# Which side chains suit this SpoVG surface? A nanobody worked through swap by swap

The target is a SpoVG family protein from Bacteria, and the binder is a nanobody. The surface it covers is mostly the face of a β-sheet, running from Val37 through Lys41 and Phe45 to Met48, with Phe64 and Asp66 on a neighboring strand. A loop around Glu59, Pro62 and Ile63 borders it on one side, and a helix adds Arg76 and Phe80. So the binder meets greasy patches, exposed backbone and several charges.

Target, SpoVG family protein: MKVSVKANKLEASSNNVQGLCTVTFGDAFAVKNISIVESKKGGNFVSMPSFKTKTVDEEGNPIFKDIAFPITKEFREKLFAKIMESYESGEAVEFEWE

Starting nanobody: QVQLVEYGGGSVQAGGYLRLSCVASGSLENLFVVGWYRQAPGKERELVASISNLVQTYYADSVKGRFTISRDNAKNTVYLQMNSLKPEDTAVYYCAAEGRPPTNKDYWGQGTQVTVSS

A model of the two together, with the target as the first chain:
């Protein structure tokens, strides 16, 4: 299955989102609003699109759940490496996943 | 309140191993990033390693290949495996966390001493 990845760098913003990415599976299904986020604790990390649940944690903060995400460790590592590769280069990246 | 408690500090000879644990009182899954900082006497606190809620990792150059960060959501715990320890690794190690956007609230542990003797 062909997996296509295109990440775009964002101009300066008031939050820590550094890029947005679209992943397309088999030229037939796309996941949008994947973000590259700069952490206060160092590093840029991929964040999957999420929604706010109606529940809160012990401090009253909203609990969020990802809408789409890689299930297996192997696919997660491959996909996120390709997302960061596309982000760094500014070019679309493709790979095959069985 | 989310609290972070560090365990596993101590004294070890150069070349030795230690494993630090950071236990969160609240759900680790609602934290965006958890990391380890260290501060040696007279020096600034520096980032050592961090791990996201999606298990993406970051390492300072000074520890790459020697330290491994990992997380266990079922135990609300983040680990730092420290191998091939050097006297330069002597410091107080702090667990720290960043909440999910947009709040990005900071949490800090009280620290645990790591001493590496030659």
């Amino acid at each position: 299955m062909k997996v296509s990845v295109k990440a775009n760098k964002l101009e300066a913003s008031s939050n820590n989102v550094q890029g947005l990415c679209t992943v397309t599976f088999g030229d037939a299904f796309a996941v949008k609003n994947i973000s590259i986020v700069e952490s206060k604790k160092g590093g840029n990390f991929v964040s999957m699109p999420s929604f706010k649940t109606k529940t809160v944690d012990e401090e009253g903060n909203p609990i969020f759940k990802d809408i789409a995400f890689p299930i297996t460790k192997e696919f997660r590592e491959k996909l996120f490496a390709k997302i960061m590769e596309s982000y760094e280069s500014g070019e679309a990246v493709e790979f095959e996943w069985e | 309140q989310v609290q972070l408690v560090e365990y596993g500090g101590g004294s070890v000879q150069a070349g030795g191993y230690l494993r630090l644990s950071c236990v969160a009182s609240g759900s680790l899954e609602n934290l965006f990033v958890v990391g380890w900082y260290r501060q040696a006497p007279g020096k600034e606190r520096e980032l050592v390693a961090s791990i996201s809620n999606l298990v993406q990792t970051y390492y300072a150059d000074s520890v790459k290949g020697r330290f491994t960060i990992s997380r266990d959501n079922a135990k609300n715990t983040v680990y730092l495996q420290m191998n091939s320890l050097k006297p330069e690794d002597t410091a107080v190690y702090y667990c720290a966390a960043e909440g999910r956007p947009p709040t990005n609230k900071d949490y800090w542990g009280q620290g645990t001493q790591v001493t590496v003797s030659s």

Every structure and every outcome here is computed by a model, not measured at the bench. Residues are numbered sequentially along each chain, so antibody numbering schemes do not apply.

In the starting design, CDR1 reaches the sheet and the Pro62 loop, CDR2 lies over Phe45 and the helix, and CDR3 brings charged side chains to Ser39, Lys41 and Asp66. This design is the first reference. Each trial is compared with the current reference, and a variant replaces it only by scoring above it.

## Trial 1: Tyr58 to Phe

This swap at the end of CDR2 removes a hydroxyl and keeps the ring. It is predicted to be tolerated, scoring about level with the reference, which stays. The binder's Tyr58 packs against Gly42, Gly43 and Phe45 of the target. Phe58 keeps Gly43 and Phe45 and loses only Gly42. The aromatic ring probably matters more here than the hydroxyl.

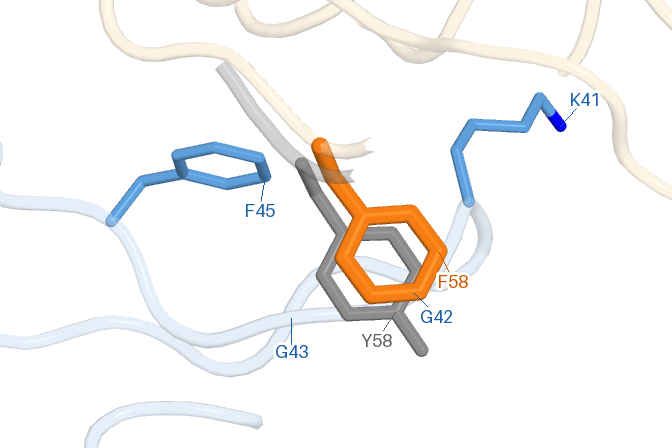
Close-up of Tyr58 to Phe, with the old side chain in gray, the new one in orange and the target's Lys41, Gly42, Gly43 and Phe45 in blue. In every panel, a dashed line is a polar contact in that particular model; the text follows the consensus of the predictions, so the two can differ.

## Trial 2: Gly26 to Ser and Arg100 to Ile

One swap is in CDR1, the other in CDR3. Together they are predicted to be badly damaging, and the reference stays. Gly26 has only a marginal contact with the target's Glu58, while Arg100 packs on Phe64 and forms a salt bridge with Asp66. Neither replacement is placed reliably by the model. Isoleucine cannot pair with Asp66, which may account for part of the loss, but the trial does not separate the two swaps.

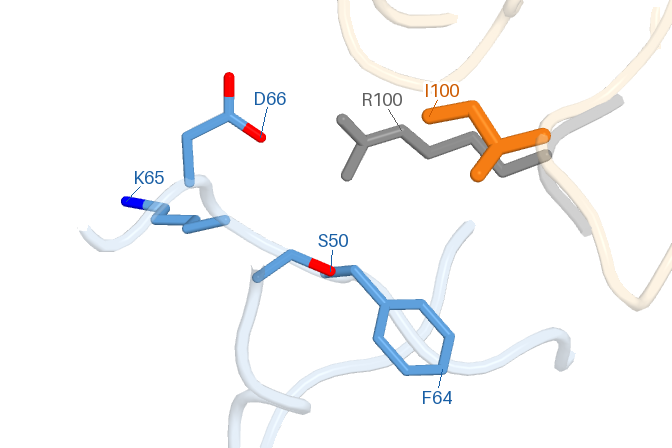
Close-up of Arg100 to Ile, with the target's Ser50, Phe64, Lys65 and Asp66.

## Trial 3: Tyr107 to Phe

This CDR3 swap also removes just a hydroxyl, and the calculation sees no real difference. The reference stays. Tyr107 hydrogen-bonds to the target's Glu59 and packs against it, whereas Phe107 has no lasting contact. Since losing both interactions costs nothing noticeable, this contact with Glu59 probably contributes little to the predicted binding.

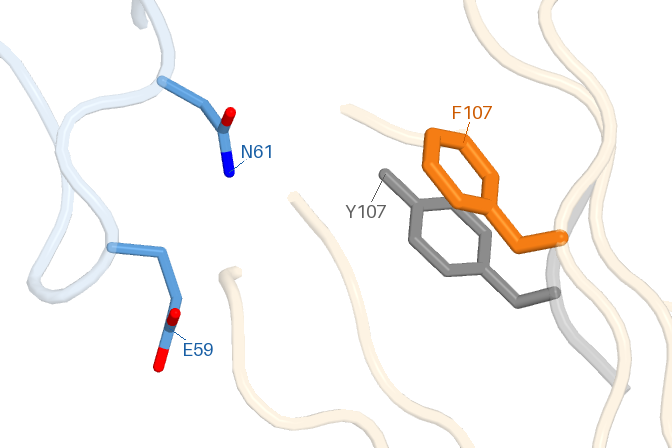
Close-up of Tyr107 to Phe, with the target's Glu59 and Asn61.

## Trial 4: Asp106 to Ser

Here a charged CDR3 side chain becomes a small polar one. The variant scores level with the reference, which is kept. Asp106 makes a salt bridge with the target's Lys41; Ser106 makes a hydrogen bond to the same lysine. Nearby, the binder's Val33 no longer packs on Lys41. A polar partner for Lys41 seems to be enough at this position, even without the full charge.

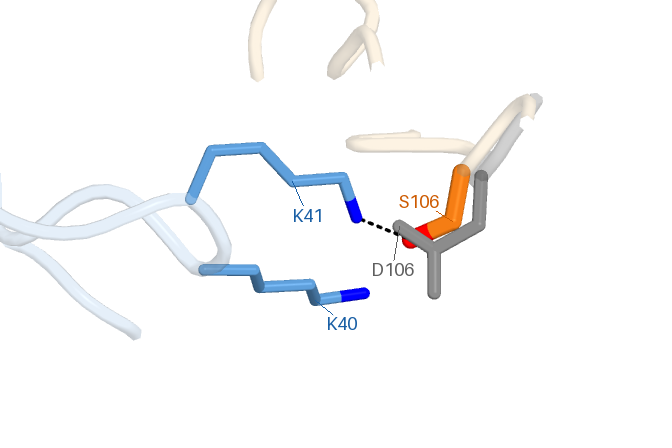
Close-up of Asp106 to Ser, with the target's Lys40 and Lys41.

## Trial 5: Phe32 to Ser

In CDR1, a large aromatic side chain is cut down to a small polar one. The result is a poorer predicted binder, and the reference stands. Phe32 packs against the target's Val37, and Ser32 has no dependable placement there. Serine is too small and too polar to replace that greasy contact, which is the likely reason for the drop.

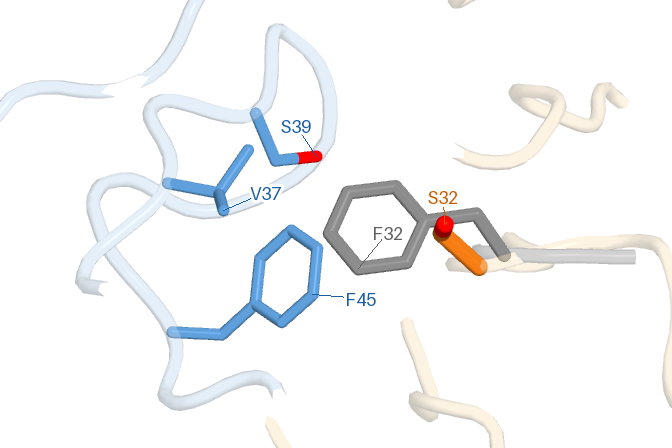
Close-up of Phe32 to Ser, with the target's Val37, Ser39 and Phe45.

## Trial 6: Arg100 to Asn

Position 100 in CDR3 is now changed alone, from a long positive side chain to a short neutral one. The variant underperforms in silico and is not carried forward. Arg100 packs on the target's Phe64 and pairs with Asp66, and the model finds no settled position for Asn100. Asparagine stays polar but has no charge to offer Asp66, so the lost salt bridge is a plausible cause.

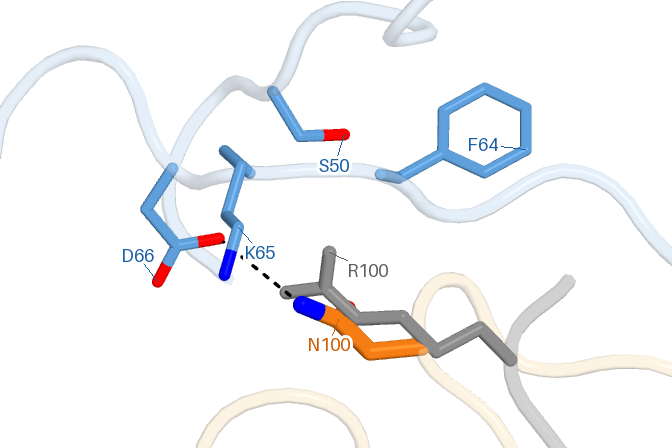
Close-up of Arg100 to Asn, with the target's Ser50, Phe64, Lys65 and Asp66.

## Trial 7: Ser52 to Asn

This CDR2 swap trades a small polar side chain for a larger one. It is disfavored by the calculation, and the reference remains. Ser52 sits against the target's Phe45, a contact that is not reliably kept by Asn52. The extra bulk and polarity may fit poorly beside that aromatic ring.

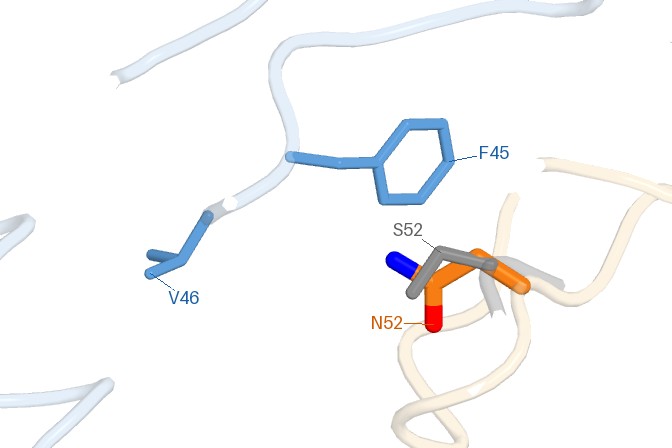
Close-up of Ser52 to Asn, with the target's Phe45 and Val46.

## Trial 8: Tyr107 to Arg

Position 107 in CDR3 now gains a positive charge. The variant scores about the same as the reference, so nothing changes hands. The hydrogen bond and packing of Tyr107 on the target's Glu59 give way to a salt bridge between Arg107 and Glu59. Elsewhere, the binder's Phe32 picks up Ser47 and Tyr58 loses Gly43. Even opposite charges add nothing noticeable here, which suggests that this spot has little influence on the prediction.

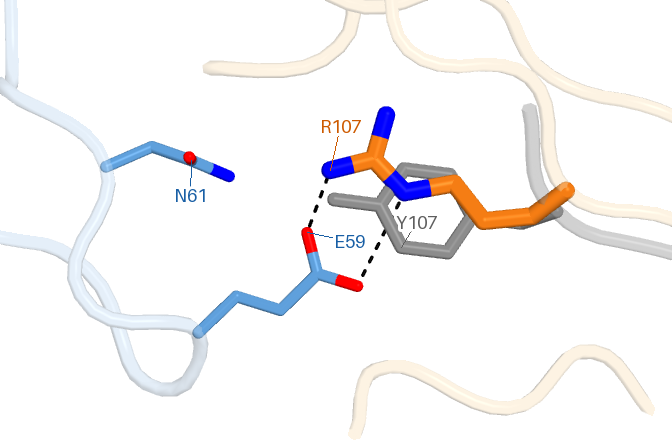
Close-up of Tyr107 to Arg, with the target's Glu59 and Asn61.

## Trial 9: Gly26 to Tyr

This swap puts a large aromatic side chain at the start of CDR1, where there was none. It is predicted to be advantageous and becomes the new reference. Gly26 has only a marginal contact with the target's Glu58, while Tyr26 hydrogen-bonds to Asp57 and packs against it. Phe32 also gains Phe45, and Pro101 gains Val37. In exchange, Leu47, Ser50 and Tyr58 each lose a contact with Gly42 or Gly43. A side chain that is both broad and polar probably makes use of a loop that glycine leaves nearly empty.

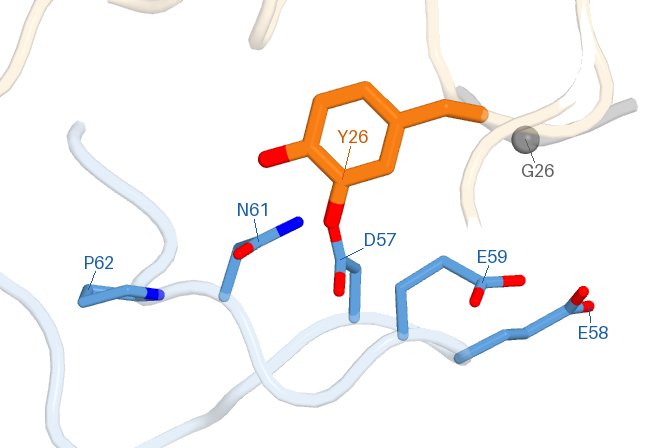
Close-up of Gly26 to Tyr, with the target's Asp57, Glu58, Glu59, Asn61 and Pro62.

## Trial 10: Tyr26 to Gly and Pro101 to Tyr

The first swap undoes the previous one in CDR1, and the second enlarges a CDR3 residue. The pair falls far below the reference, which stays. Tyr26 gives up its contacts with the target's Asp57, Pro101 gives up its packing on Val37, and neither new residue is placed with confidence. Reverting Tyr26 alone would merely restore the earlier design, so Tyr101 probably adds harm of its own, though it is not tested alone.

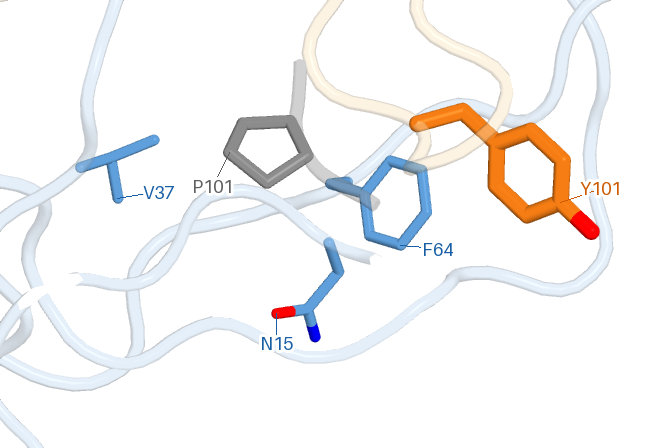
Close-up of Pro101 to Tyr, the variant laid onto the earlier design's pose, with the target's Asn15, Val37 and Phe64.

## Trial 11: Tyr58 to Ile

The aromatic residue at the end of CDR2 becomes a branched aliphatic one. This is a poorer predicted binder, and the reference holds. Tyr58 packs on the target's Gly42; Ile58 packs on Gly43 and Phe45 instead. Around it, Val33, Leu47 and Ser50 each lose a contact with Lys41, although Tyr37 and Ala96 gain there. The contacts do not clearly explain the loss, but with Phe tolerated here, the missing aromatic ring is a reasonable suspect.

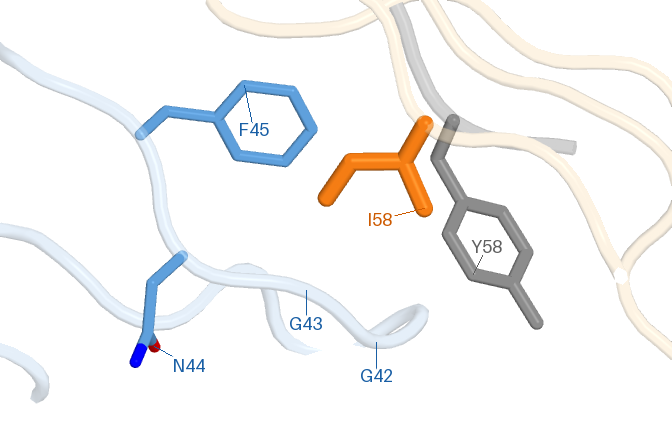
Close-up of Tyr58 to Ile, with the target's Gly42, Gly43, Asn44 and Phe45.

## Trial 12: Gln56 to Ile and Glu98 to His

One polar side chain in CDR2 and one charged side chain in CDR3 are replaced together. The pair is predicted to be severely damaging and is dropped. Gln56 packs on the target's Phe45, Val46 and Phe80, and its side chain hydrogen-bonds to the backbone of Val46. Glu98 hydrogen-bonds to Ser39 and packs on Ser39 and Lys41. Neither replacement has a trustworthy position. Isoleucine cannot hydrogen-bond through its side chain, which may be part of the problem, but the shares of the two swaps remain unknown.

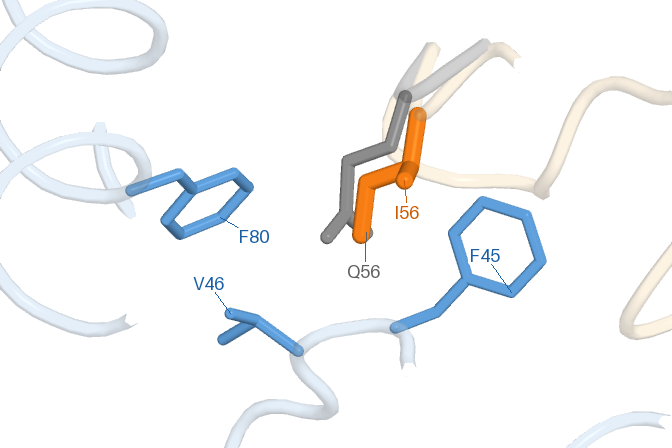
Close-up of Gln56 to Ile, the variant laid onto the earlier design's pose, with the target's Phe45, Val46 and Phe80.

## Trial 13: Ser50 to Asp

This swap adds a negative charge at the start of CDR2. It scores far below the reference, which is retained. Ser50 packs on the target's Lys41 and its side chain hydrogen-bonds to that residue's backbone, while Asp50 cannot be placed with confidence. An acid near a lysine might look attractive, so charge alone does not explain the result. The spot may simply favor a small, neutral side chain.

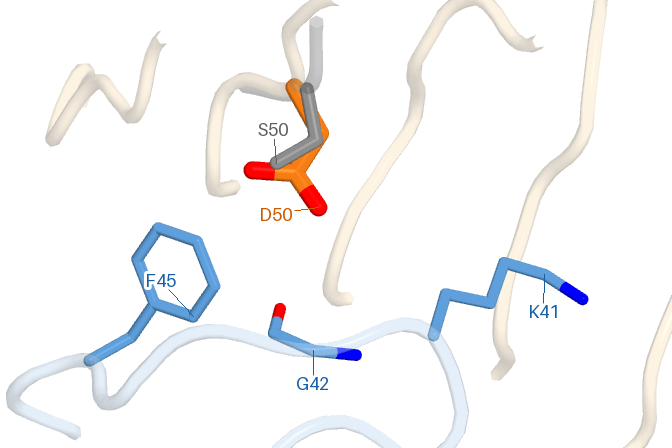
Close-up of Ser50 to Asp, with the target's Lys41, Gly42 and Phe45.

## Trial 14: Asn30 to Lys

In CDR1, a compact polar side chain becomes a long positive one. The calculation strongly disfavors it, and the reference is unchanged. The side chain of Asn30 hydrogen-bonds to the backbone of the target's Pro62 and Phe64 and packs on Ile63. No dependable contact is modelled for Lys30. Its greater length and charge probably suit this spot poorly.

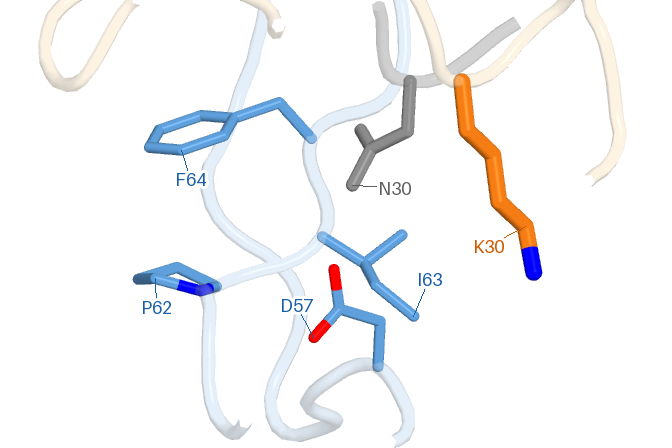
Close-up of Asn30 to Lys, with the target's Asp57, Pro62, Ile63 and Phe64.

## Trial 15: Ala96 to Thr and Asn104 to Leu

Both swaps are in CDR3: one adds a hydroxyl, the other exchanges a polar side chain for a greasy one. The pair outperforms the reference in silico and replaces it. Ala96 has only a slight contact with the target's Lys41, while Thr96 hydrogen-bonds to it and packs against it. Asn104 sits at the edge of Asn15 and Asn16, and Leu104 packs on Asn16. Tyr37 loses its packing on Lys41. Both positions gain contact, which may explain the improvement, but the credit cannot be divided.

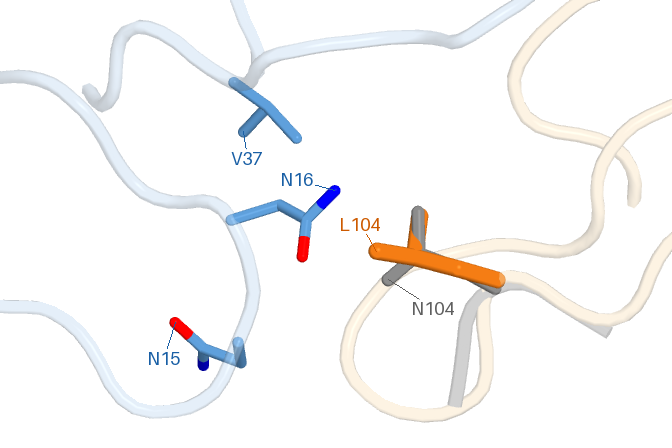
Close-up of Asn104 to Leu, with the target's Asn15, Asn16 and Val37.

## Trial 16: Tyr58 to Ile

The same CDR2 swap now meets a new reference. This time it is predicted to be heavily damaging, and the reference stays. Tyr58 packs on the target's Gly42 and Phe45; Ile58 keeps Gly42, adds Gly43 and loses Phe45. Tyr26 also stops packing on Asp57, while Phe32, Glu98 and Pro102 gain contacts. These mixed changes do not account for so large a drop, though the loss of the aromatic ring is again a fair suspicion.

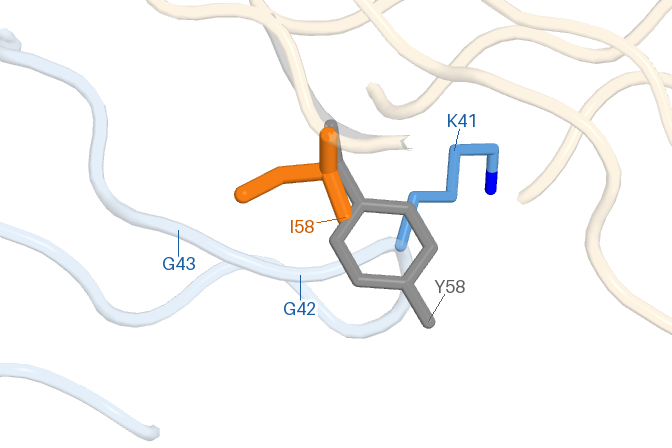
Close-up of Tyr58 to Ile, the old binder laid onto the new pose, with the target's Lys41, Gly42 and Gly43.

## Trial 17: Thr96 to Leu and Asp106 to Tyr

Two polar CDR3 residues facing the same target lysine become larger and less polar. The pair scores far below the reference and is rejected. Thr96 hydrogen-bonds to Lys41 and packs on it, and Asp106 forms a salt bridge with it. Neither Leu96 nor Tyr106 is confidently positioned. Removing both polar partners of Lys41 at once probably hurts, but the trial cannot say which swap does more.

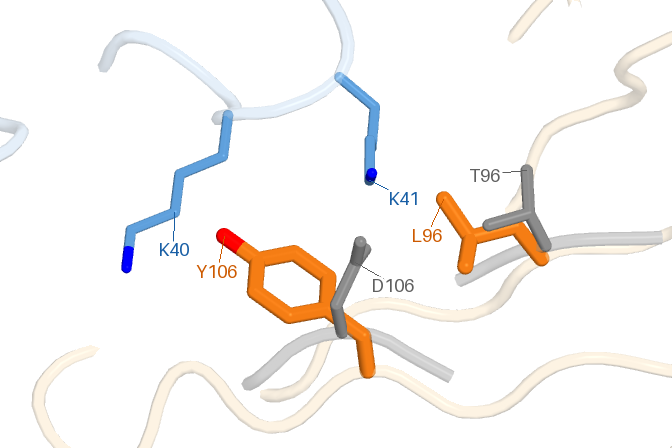
Close-up of Asp106 to Tyr and Thr96 to Leu, with the target's Lys40 and Lys41.

## Trial 18: Leu54 to Trp

In CDR2, a medium-sized greasy side chain becomes a large aromatic one. The variant scores far above the reference and takes its place. Leu54 packs on the target's Met48 and Phe80, and its backbone hydrogen-bonds to Arg76. Trp54 keeps all of that and also packs on Asp66, Phe69 and Arg76. Meanwhile Tyr26 trades its packing on Asp57 for Asn61 and Pro62, with a side-chain hydrogen bond to the backbone of Pro62. The broad aromatic surface probably fills this greasy area better than leucine does.

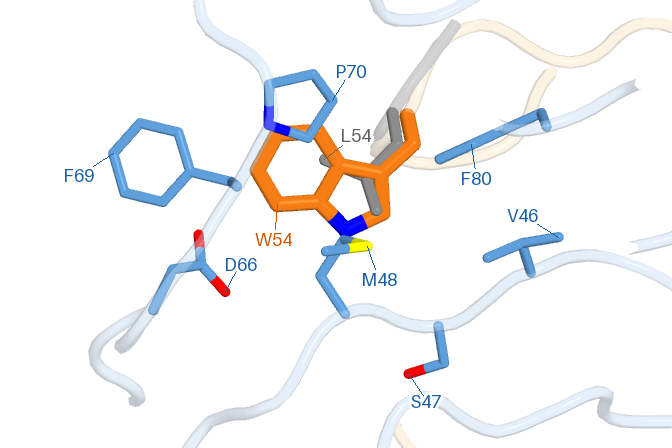
Close-up of Leu54 to Trp, with the target's Val46, Ser47, Met48, Asp66, Phe69, Pro70 and Phe80.

## The overall best design

The best design carries Gly26 to Tyr, Leu54 to Trp, Ala96 to Thr and Asn104 to Leu. It is predicted to bind far better than the starting nanobody.

Final nanobody: QVQLVEYGGGSVQAGGYLRLSCVASYSLENLFVVGWYRQAPGKERELVASISNWVQTYYADSVKGRFTISRDNAKNTVYLQMNSLKPEDTAVYYCTAEGRPPTLKDYWGQGTQVTVSS

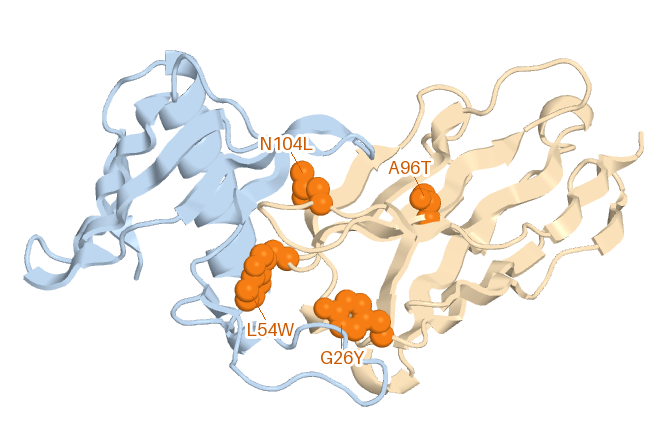
The whole final complex, with the target in pale blue, the binder in pale orange and the side chains that differ from the start as orange spheres.

## What this target wants from a binder

The predictions favor broad aromatic side chains over the target's greasy patches. Trp54 across Met48, Phe69 and Phe80 is the clearest case, Phe32 belongs against Val37, and Tyr26 makes use of the loop near Asp57 and Pro62. Position 58 accepts Tyr or Phe, but Ile is disfavored against both references in which it is tried.

Where the binder meets exposed backbone, compact polar side chains do best: Asn30 beside Pro62 and Phe64, and Ser50 beside Lys41. Lys at 30 and Asp at 50 are both strongly disfavored. Ser52, next to Phe45, should also stay small.

Charge matters most clearly at Arg100, which faces Asp66 and Phe64; Asn is worse there, and Ile fails as part of a pair. Lys41 appears to want polar company. Asp106 can become Ser without a noticeable cost, and Thr96 looks useful, though it arrives together with Leu104. Position 107 is permissive, with Tyr, Phe and Arg scoring alike.

Some advice stays tentative because the swaps were paired. Keeping Gln56 and Glu98 is sensible, as is avoiding Tyr at 101, Leu at 96 and Tyr at 106, but none of these is tested alone. Overall, the calculation favors filling the greasy patches with aromatics, keeping small polar groups against the backbone, and not placing bulk or charge where a compact side chain already fits.